Editing a minibinder against a Candida glabrata protein

The target was a protein, or possibly one domain of a protein, encoded on chromosome J of the yeast Candida glabrata, strain CBS138.

Target sequence: MDWNVSDVVTDKKSKFQARCCFLRDQKDIPDILQGMIQSDKHIAKASHMHMYAWRTGTEELKGNEKQTKKKNNKKQDEVVQLKNVQQGSSDCGEAGAGQRLLTLLERSNAFNVIVIVTRWYGGTPLGPARFRHICSAALQSLRIGGFVP

The site on the target included a strand from Asp77 to Leu82, the preceding Gln76, and Glu59 on another strand. It also took in two loops, Asn109 to Phe111 and Gly146 to Pro149, and the helix ends leading into them.

The binder was a 92-residue minibinder that initially had no reliable placement on the target. All structures and binding effects described here were computed, and none was measured. Each round edited the best design so far, called the reference.

Starting sequence: SSEERLRRLRRRMRRLERRIRRARRAGNREEARRLIRELRRTMREFARVIVEKLAEYVRNFAITINGNEAILRIYYETKGELYVRVKRLPLQ

Modelled complex:
């Protein structure tokens, strides 16, 4: 899995880090999360391993059932319609985080991506500042991955 | 002009694609990785020129690079429908 990983954001010893990757279908999310946790044991020690949000769309050739043109034009640009847009989020115990990340994806017009934020709790409550860190890390990972400008 | 920039970037992407394939056939993994980073940067620049030129219609873009190919997706909306322009560069 080629992760697009943010820098670590630190505030009062709490640490936040985001990563994102391409997502075609929400059915792949459990495997993506498991692979993330298995690849980095430091994540397994996090207080919140995976707050996340995602958006997907199905890429279909516009207005036809025929596929032969695709075989003859494999190096040409293709234009497909994006259908069945779906989206979702998970707080992973950090109330409100999933919705904030989903709003970020919506406002950025990001598709076919999952963004995941990990938090290591530092012992001091942060209040609303935690959402700024969650979204800042997420945005950095999305920019690294080329999912936003 | 933006059209000239896009043509130069398209040519550069095609050249990088060929160089990456040659580096891989030669077993030169370091060179291939360096060229892949250049390709990602070039694809990002191409997408940004399109976004700047077509901002009214362009929603976003995405770049996926794996061992088999590099894929640039440009998402746009027209008449309430979402579309994706897909450009694929084989890397093997």
């Amino acid at each position: 899995m080629d992760w697009n990983v943010s820098d670590v954001v630190t505030d009062k010893k709490s640490k936040f880090q985001a990563r994102c990757c391409f997502l075609r279908d929400q059915k792949d999310i459990p495997d993506i999360l498991q692979g993330m946790i298995q690849s980095d044991k430091h994540i397994a020690k996090a207080s919140h391993m995976h707050m996340y949000a995602w958006r997907t769309g199905t890429e279909e050739l516009k207005g036809n059932e025929k596929q032969t043109k695709k075989k003859n034009n494999k190096k040409q640009d293709e234009v497909v319609q994006l259908k069945n847009v779906q989206q979702g989020s998970s707080d992973c115990g950090e109330a409100g985080a999933g919705q904030r990340l989903l709003t970020l994806l919506e406002r950025s017009n990001a598709f076919n991506v999952i963004v995941i934020v990990t938090r290591w709790y530092g012992g001091t409550p942060l209040g609303p500042a935690r959402f700024r860190h969650i979204c800042s890390a997420a945005l950095q990972s999305l920019r690294i991955g080329g999912f936003v400008p | 002009s933006s059209e000239e920039r896009l043509r130069r970037l398209r040519r550069r992407m095609r050249r990088l694609e060929r160089r990456i394939r040659r580096a891989r056939r030669a077993g030169n993994r370091e060179e291939a990785r360096r060229l892949i980073r250049e390709l990602r940067r070039t694809m990002r620049e191409f997408a940004r020129v399109i976004v700047e030129k077509l901002a009214e219609y362009v929603r976003n873009f995405a770049i996926t690079i794996n061992g088999n190919e590099a894929i640039l997706r440009i998402y746009y909306e027209t008449k309430g429908e979402l579309y994706v322009r897909v450009k694929r560069l084989p890397l093997q």

1. Given T64S, the model expected binding to be about unaltered. The edit removed a methyl group from the binder's first strand and kept the hydroxyl. Neither version had a dependable pose, so contacts could not be compared. The starting design remained the reference.

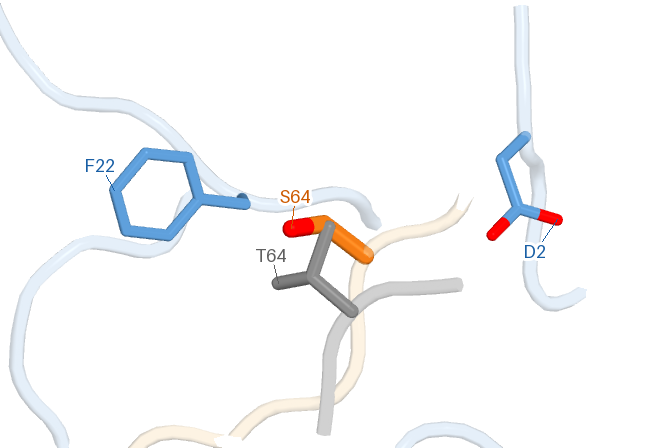
T64S with target Asp2 and Phe22, showing the old side chain in gray, the new one in orange and target residues in blue. The close-ups each come from a single predicted structure, whose polar contacts are dashed; the discussion ignores those that don't recur across predictions.

2. R73K/R85L was logged as likely looser than the reference. One edit kept a positive charge on the binder's second strand, and the other replaced a charge on its third with a hydrophobic group. With no settled pose before or after, the loss went unexplained, and both edits were dropped.

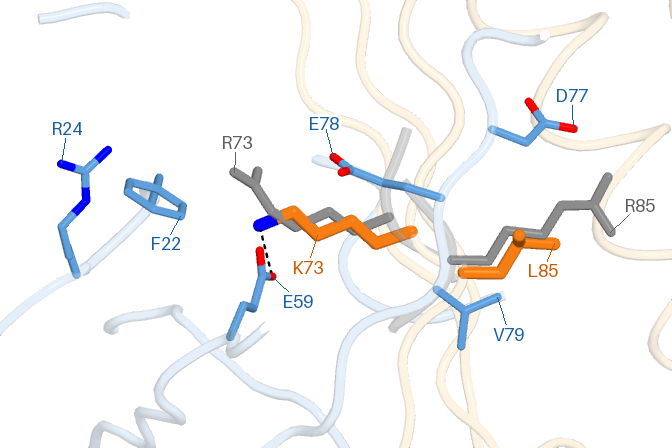
R73K/R85L with target Glu59, Asp77, Glu78 and Val79 among the residues drawn.

3. For N60M/Y75I, the predicted direction of binding was downward. The binder exchanged a first-strand amide and a second-strand phenol for nonpolar side chains. Placement stayed uncertain, and neither edit could be singled out as the cause. The reference stood.

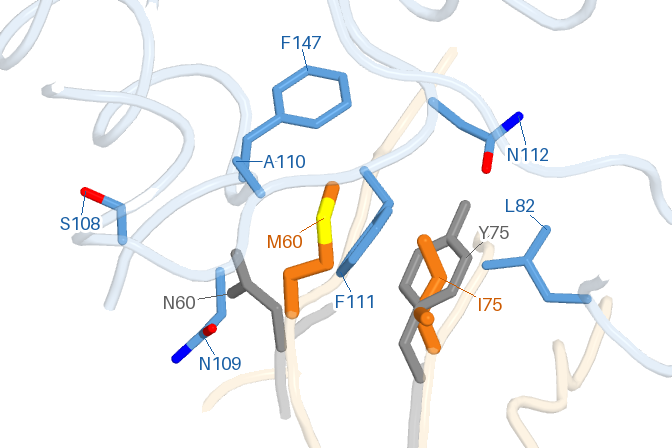
N60M/Y75I with target Leu82, Ser108 to Asn112, and Phe147.

4. The F61I variant was predicted to bind far more tightly than the reference. The binder now had a defined pose, in which Ile61, on its first strand, only grazed target Gly146 to Pro149. Such light contact suggested that removing an obstructive ring, or adding a strand-favoring branched residue, mattered more than new packing. F61I was carried forward.

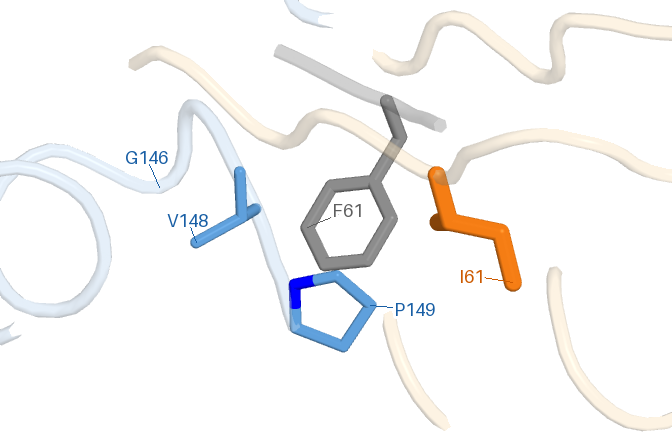
F61I with target Gly146, Val148 and Pro149.

5. With A62I, the model expected greatly diminished binding. Ala62, on the binder's first strand, had rested against target Phe147, and the variant could no longer be placed reliably. The space beside that ring probably admitted a methyl group but not a bulky branch. Alanine was retained.

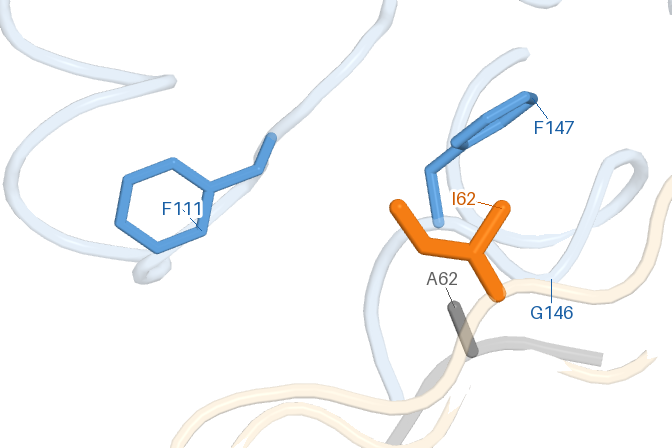
A62I with target Phe111, Gly146 and Phe147.

6. R59N went into the log as likely much looser than the reference. Binder Arg59, on the first strand, had lain against target Asn109, and asparagine touched both Asn109 and Phe111. Binder Arg44 gained a hydrogen bond to the target's Arg143 backbone, and binder Lys87 met target Asp77. However, binder Asn60 lost its bond to the target's Ser108 backbone, and binder Thr64 left target Phe147. These first-strand losses apparently outweighed the gains, and the edit was dropped.

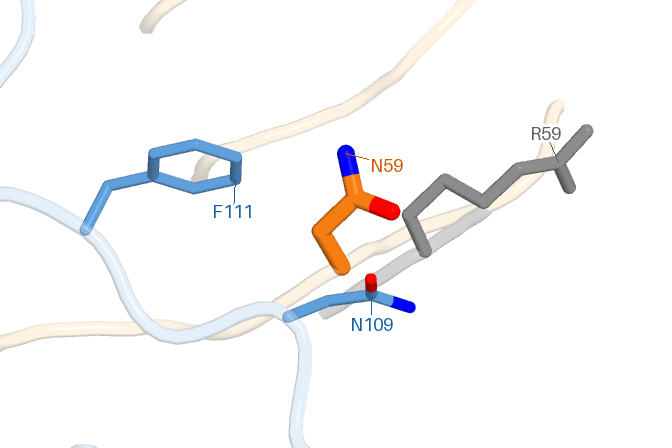
R59N with target Asn109 and Phe111.

7. For Y75H, predicted binding moved sharply downward. Tyr75, on the binder's second strand, had packed against target Leu82 and Phe111, whereas histidine left no dependable pose. A smaller, more polar ring was presumably a poor cover for this hydrophobic patch. Tyrosine stayed.

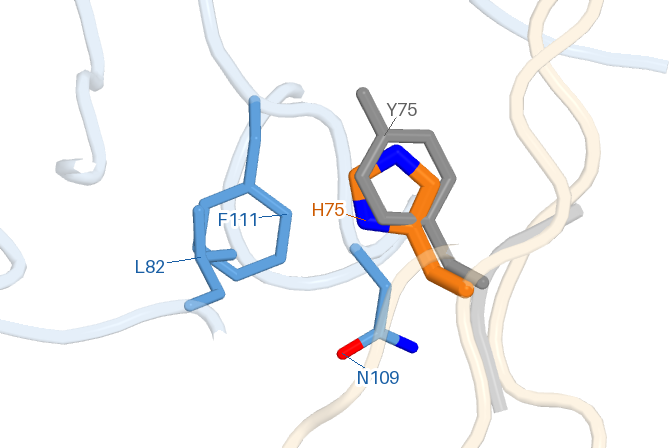
Y75H with target Leu82, Asn109 and Phe111.

8. The complex with the L82N variant was modelled as far weaker than that of the reference. The binder's Leu82, on its third strand, had formed a backbone hydrogen bond with the target's own Leu82 and nestled against that residue and target Phe111. With asparagine, the pose became uncertain. Since asparagine could offer the same backbone bond, lost hydrophobic packing was the likelier cause. The edit was discarded.

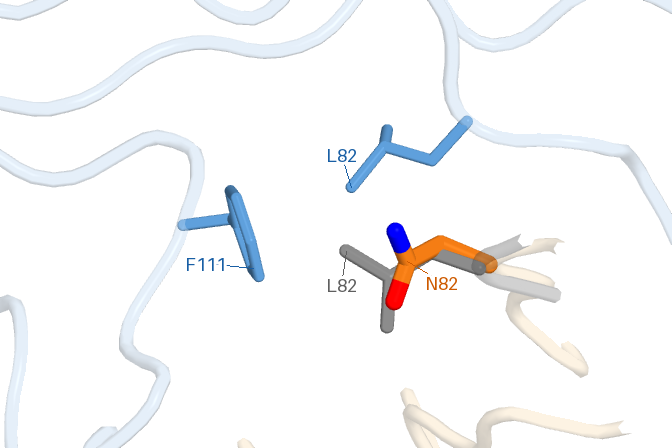
Binder edit L82N with target Leu82 and Phe111.

9. Given I63V, the model expected diminished binding. At this first-strand position, both residues made a backbone hydrogen bond with target Gly146, so the contacts did not explain the decline. The reference kept isoleucine.

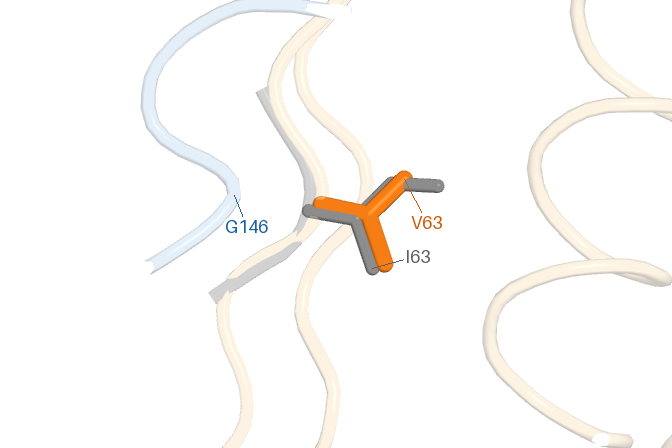
I63V with target Gly146.

10. I61V/Y76F was logged as likely tighter than the reference. Binder Val61 brushed target Gly146 to Pro149 as isoleucine had. On the binder's second strand, Phe76 packed against target Val79, which tyrosine had scarcely reached. Binder Lys87 also gained packing with target Asp77, and binder Arg88 a backbone hydrogen bond with target Gln76. Losing the hydroxyl may have helped the ring settle on a nonpolar neighbor, but neither edit was tested alone. Both entered the reference.

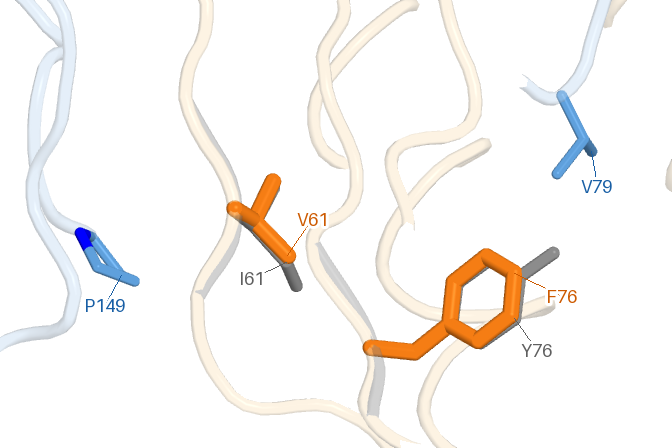
I61V/Y76F with target Val79 and Pro149.

11. For V84F, the computed direction of binding was steeply downward. Val84, on the binder's third strand, had leaned on target Glu59 and paired through its backbone with target Val80. The variant had no trustworthy placement, perhaps because the large ring crowded the paired strands. Valine was kept.

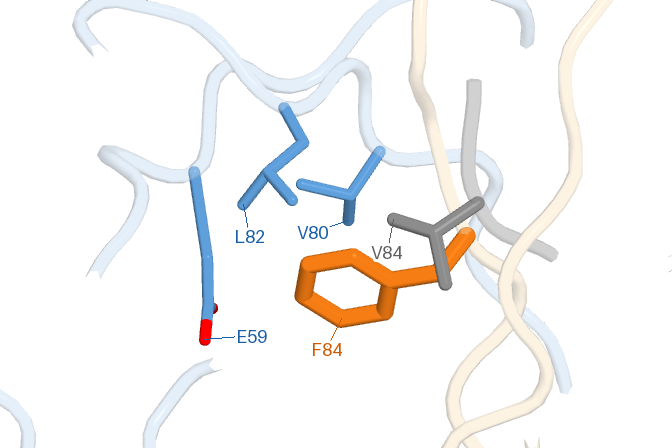
V84F with target Glu59, Val80 and Leu82.

12. The I71V variant was predicted to bind about as tightly as the reference. Neither residue at this second-strand position made lasting contact with the target, which fitted the small consequence of trimming one carbon. The edit was not adopted.

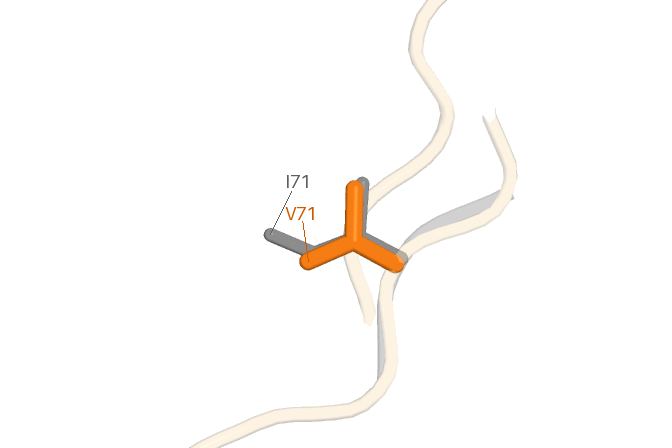
I71V, with no target residue near enough to be drawn.

13. With R85P, the model expected much weaker binding. Arg85, on the binder's third strand, had formed a salt bridge with target Asp77 and lain across target Val79. Proline left the pose unresolved. Besides removing the charge, it constrained the backbone and lacked an amide hydrogen, so it probably disrupted the strand itself. The reference was unchanged.

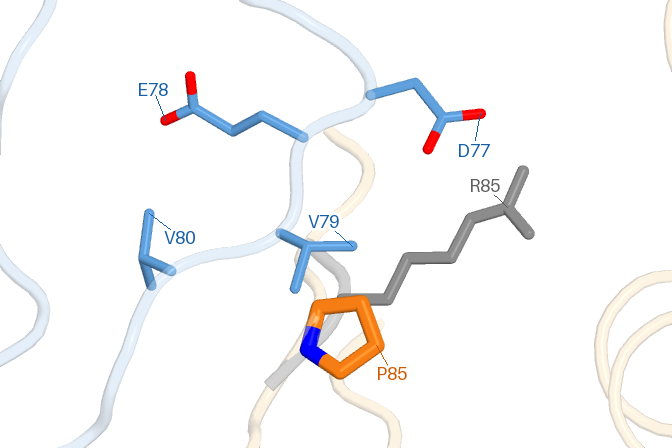
R85P laid onto the earlier design's pose, with target Asp77, Glu78, Val79 and Val80.

14. K87M went into the log as likely tighter than the reference. Lys87, on the binder's third strand, had packed against target Asp77 and formed a salt bridge with it. Methionine only skimmed target Gln76 and Asp77, while Arg10, on the binder's first helix, gained a salt bridge to Asp77. Removing the lysine may have freed that carboxylate for a better-placed partner. K87M was carried forward.

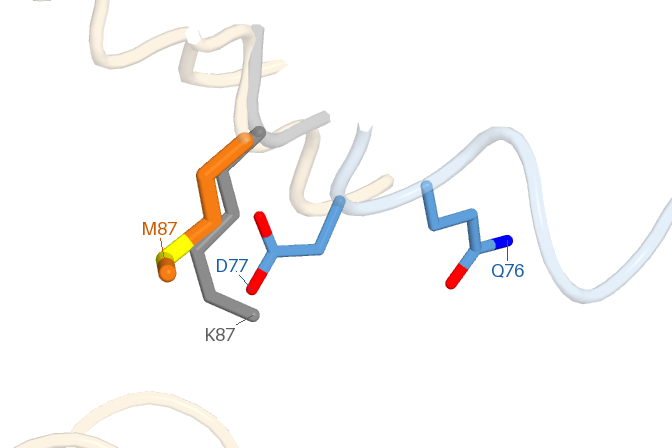
K87M with target Gln76 and Asp77.

15. For N60S, predicted binding turned strongly downward. Asn60, on the binder's first strand, had hydrogen bonded to the backbones of target Ser108, Asn109 and Phe147 and packed against Asn109. Serine kept only the bond to Asn109, probably being too short to bridge both target segments. Binder Ile63, Thr64 and Val84 also lost contacts with target Gly146, Phe147 and Leu82, respectively. New contacts from binder Arg40, Val51 and Val61 to target Asp2, Pro149 and Phe147 evidently did not compensate. Asparagine stayed.

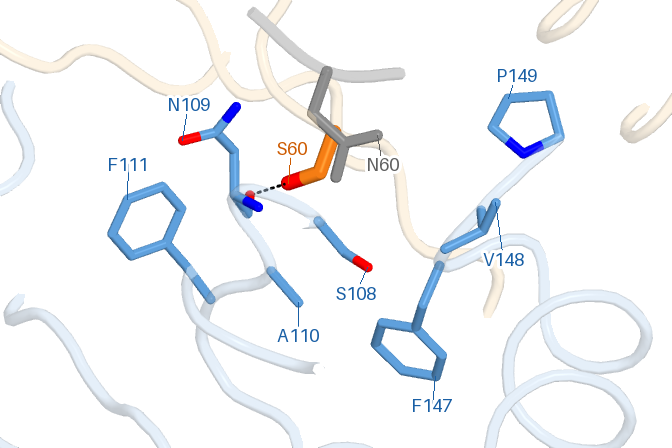
N60S with target Ser108 to Phe111 and Phe147 to Pro149.

16. The Y75H variant, made this round from the updated reference, was predicted to bind far less tightly. Binder Tyr75 had still covered target Leu82 and Phe111, and histidine again gave no reliable pose. The intervening edits had apparently not eased the need for that packing, and tyrosine was retained.

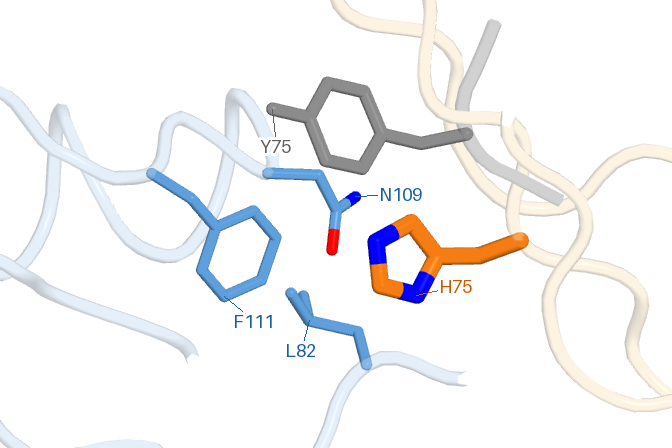
Y75H laid onto the earlier design's pose, with target Leu82, Asn109 and Phe111.

17. Given I63E/V86A, the model expected greatly diminished binding. On the binder's first strand, Glu63 kept the backbone bond with target Gly146 and added packing there. On its third, Ala86 lost valine's backbone bond with target Glu78 and only grazed Gln76 and Glu78, while binder Arg88 lost its backbone bond with target Gln76. Alanine's weaker strand preference may have frayed the pairing, although the change at position 63 could also have contributed. Neither edit was kept.

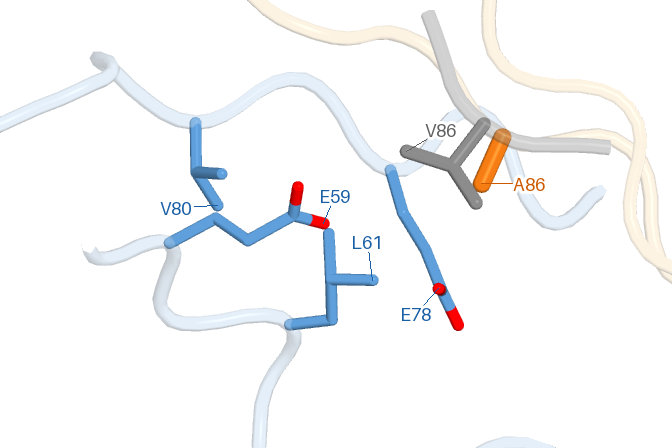
V86A with target Glu59, Leu61, Glu78 and Val80.

The best design overall came from round 14. It differed from the start by F61V/Y76F/K87M, had a confidently modelled interface and was predicted to bind far better.

Final sequence: SSEERLRRLRRRMRRLERRIRRARRAGNREEARRLIRELRRTMREFARVIVEKLAEYVRNVAITINGNEAILRIYFETKGELYVRVMRLPLQ

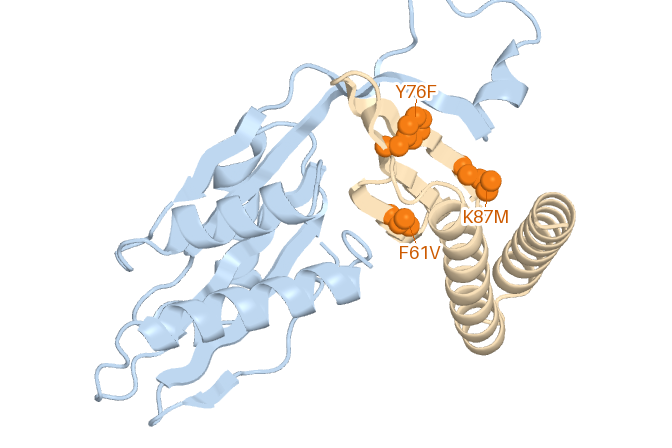
The whole final complex, with the target in pale blue, the binder in pale orange and side chains that differ from the start as orange spheres.

The predictions favored a binder whose third strand paired with the target, joining the backbones of binder Leu82, Val84, Val86 and Arg88 to target Leu82, Val80, Glu78 and Gln76. Alongside, they favored hydrophobic cover, with binder Tyr75 and Leu82 on target Leu82 and Phe111, and binder Phe76 and Tyr83 on target Val79. Binder arginines met the target's acids, Arg10 and Arg85 at Asp77 and Arg73 and Arg88 at Glu59, yet methionine was preferred to lysine at position 87.

On the binder's first strand, the predictions favored Arg59 against target Asn109, the Asn60 amide bridging target backbone groups, and a small Ala62 against target Phe147. They also preferred a branched aliphatic residue to phenylalanine at 61, and isoleucine to valine at 63. The binder changes to avoid were added bulk at 62 or 84, shorter side chains at 59 or 60, more polar replacements at 75 or 82, and proline within the pairing strand.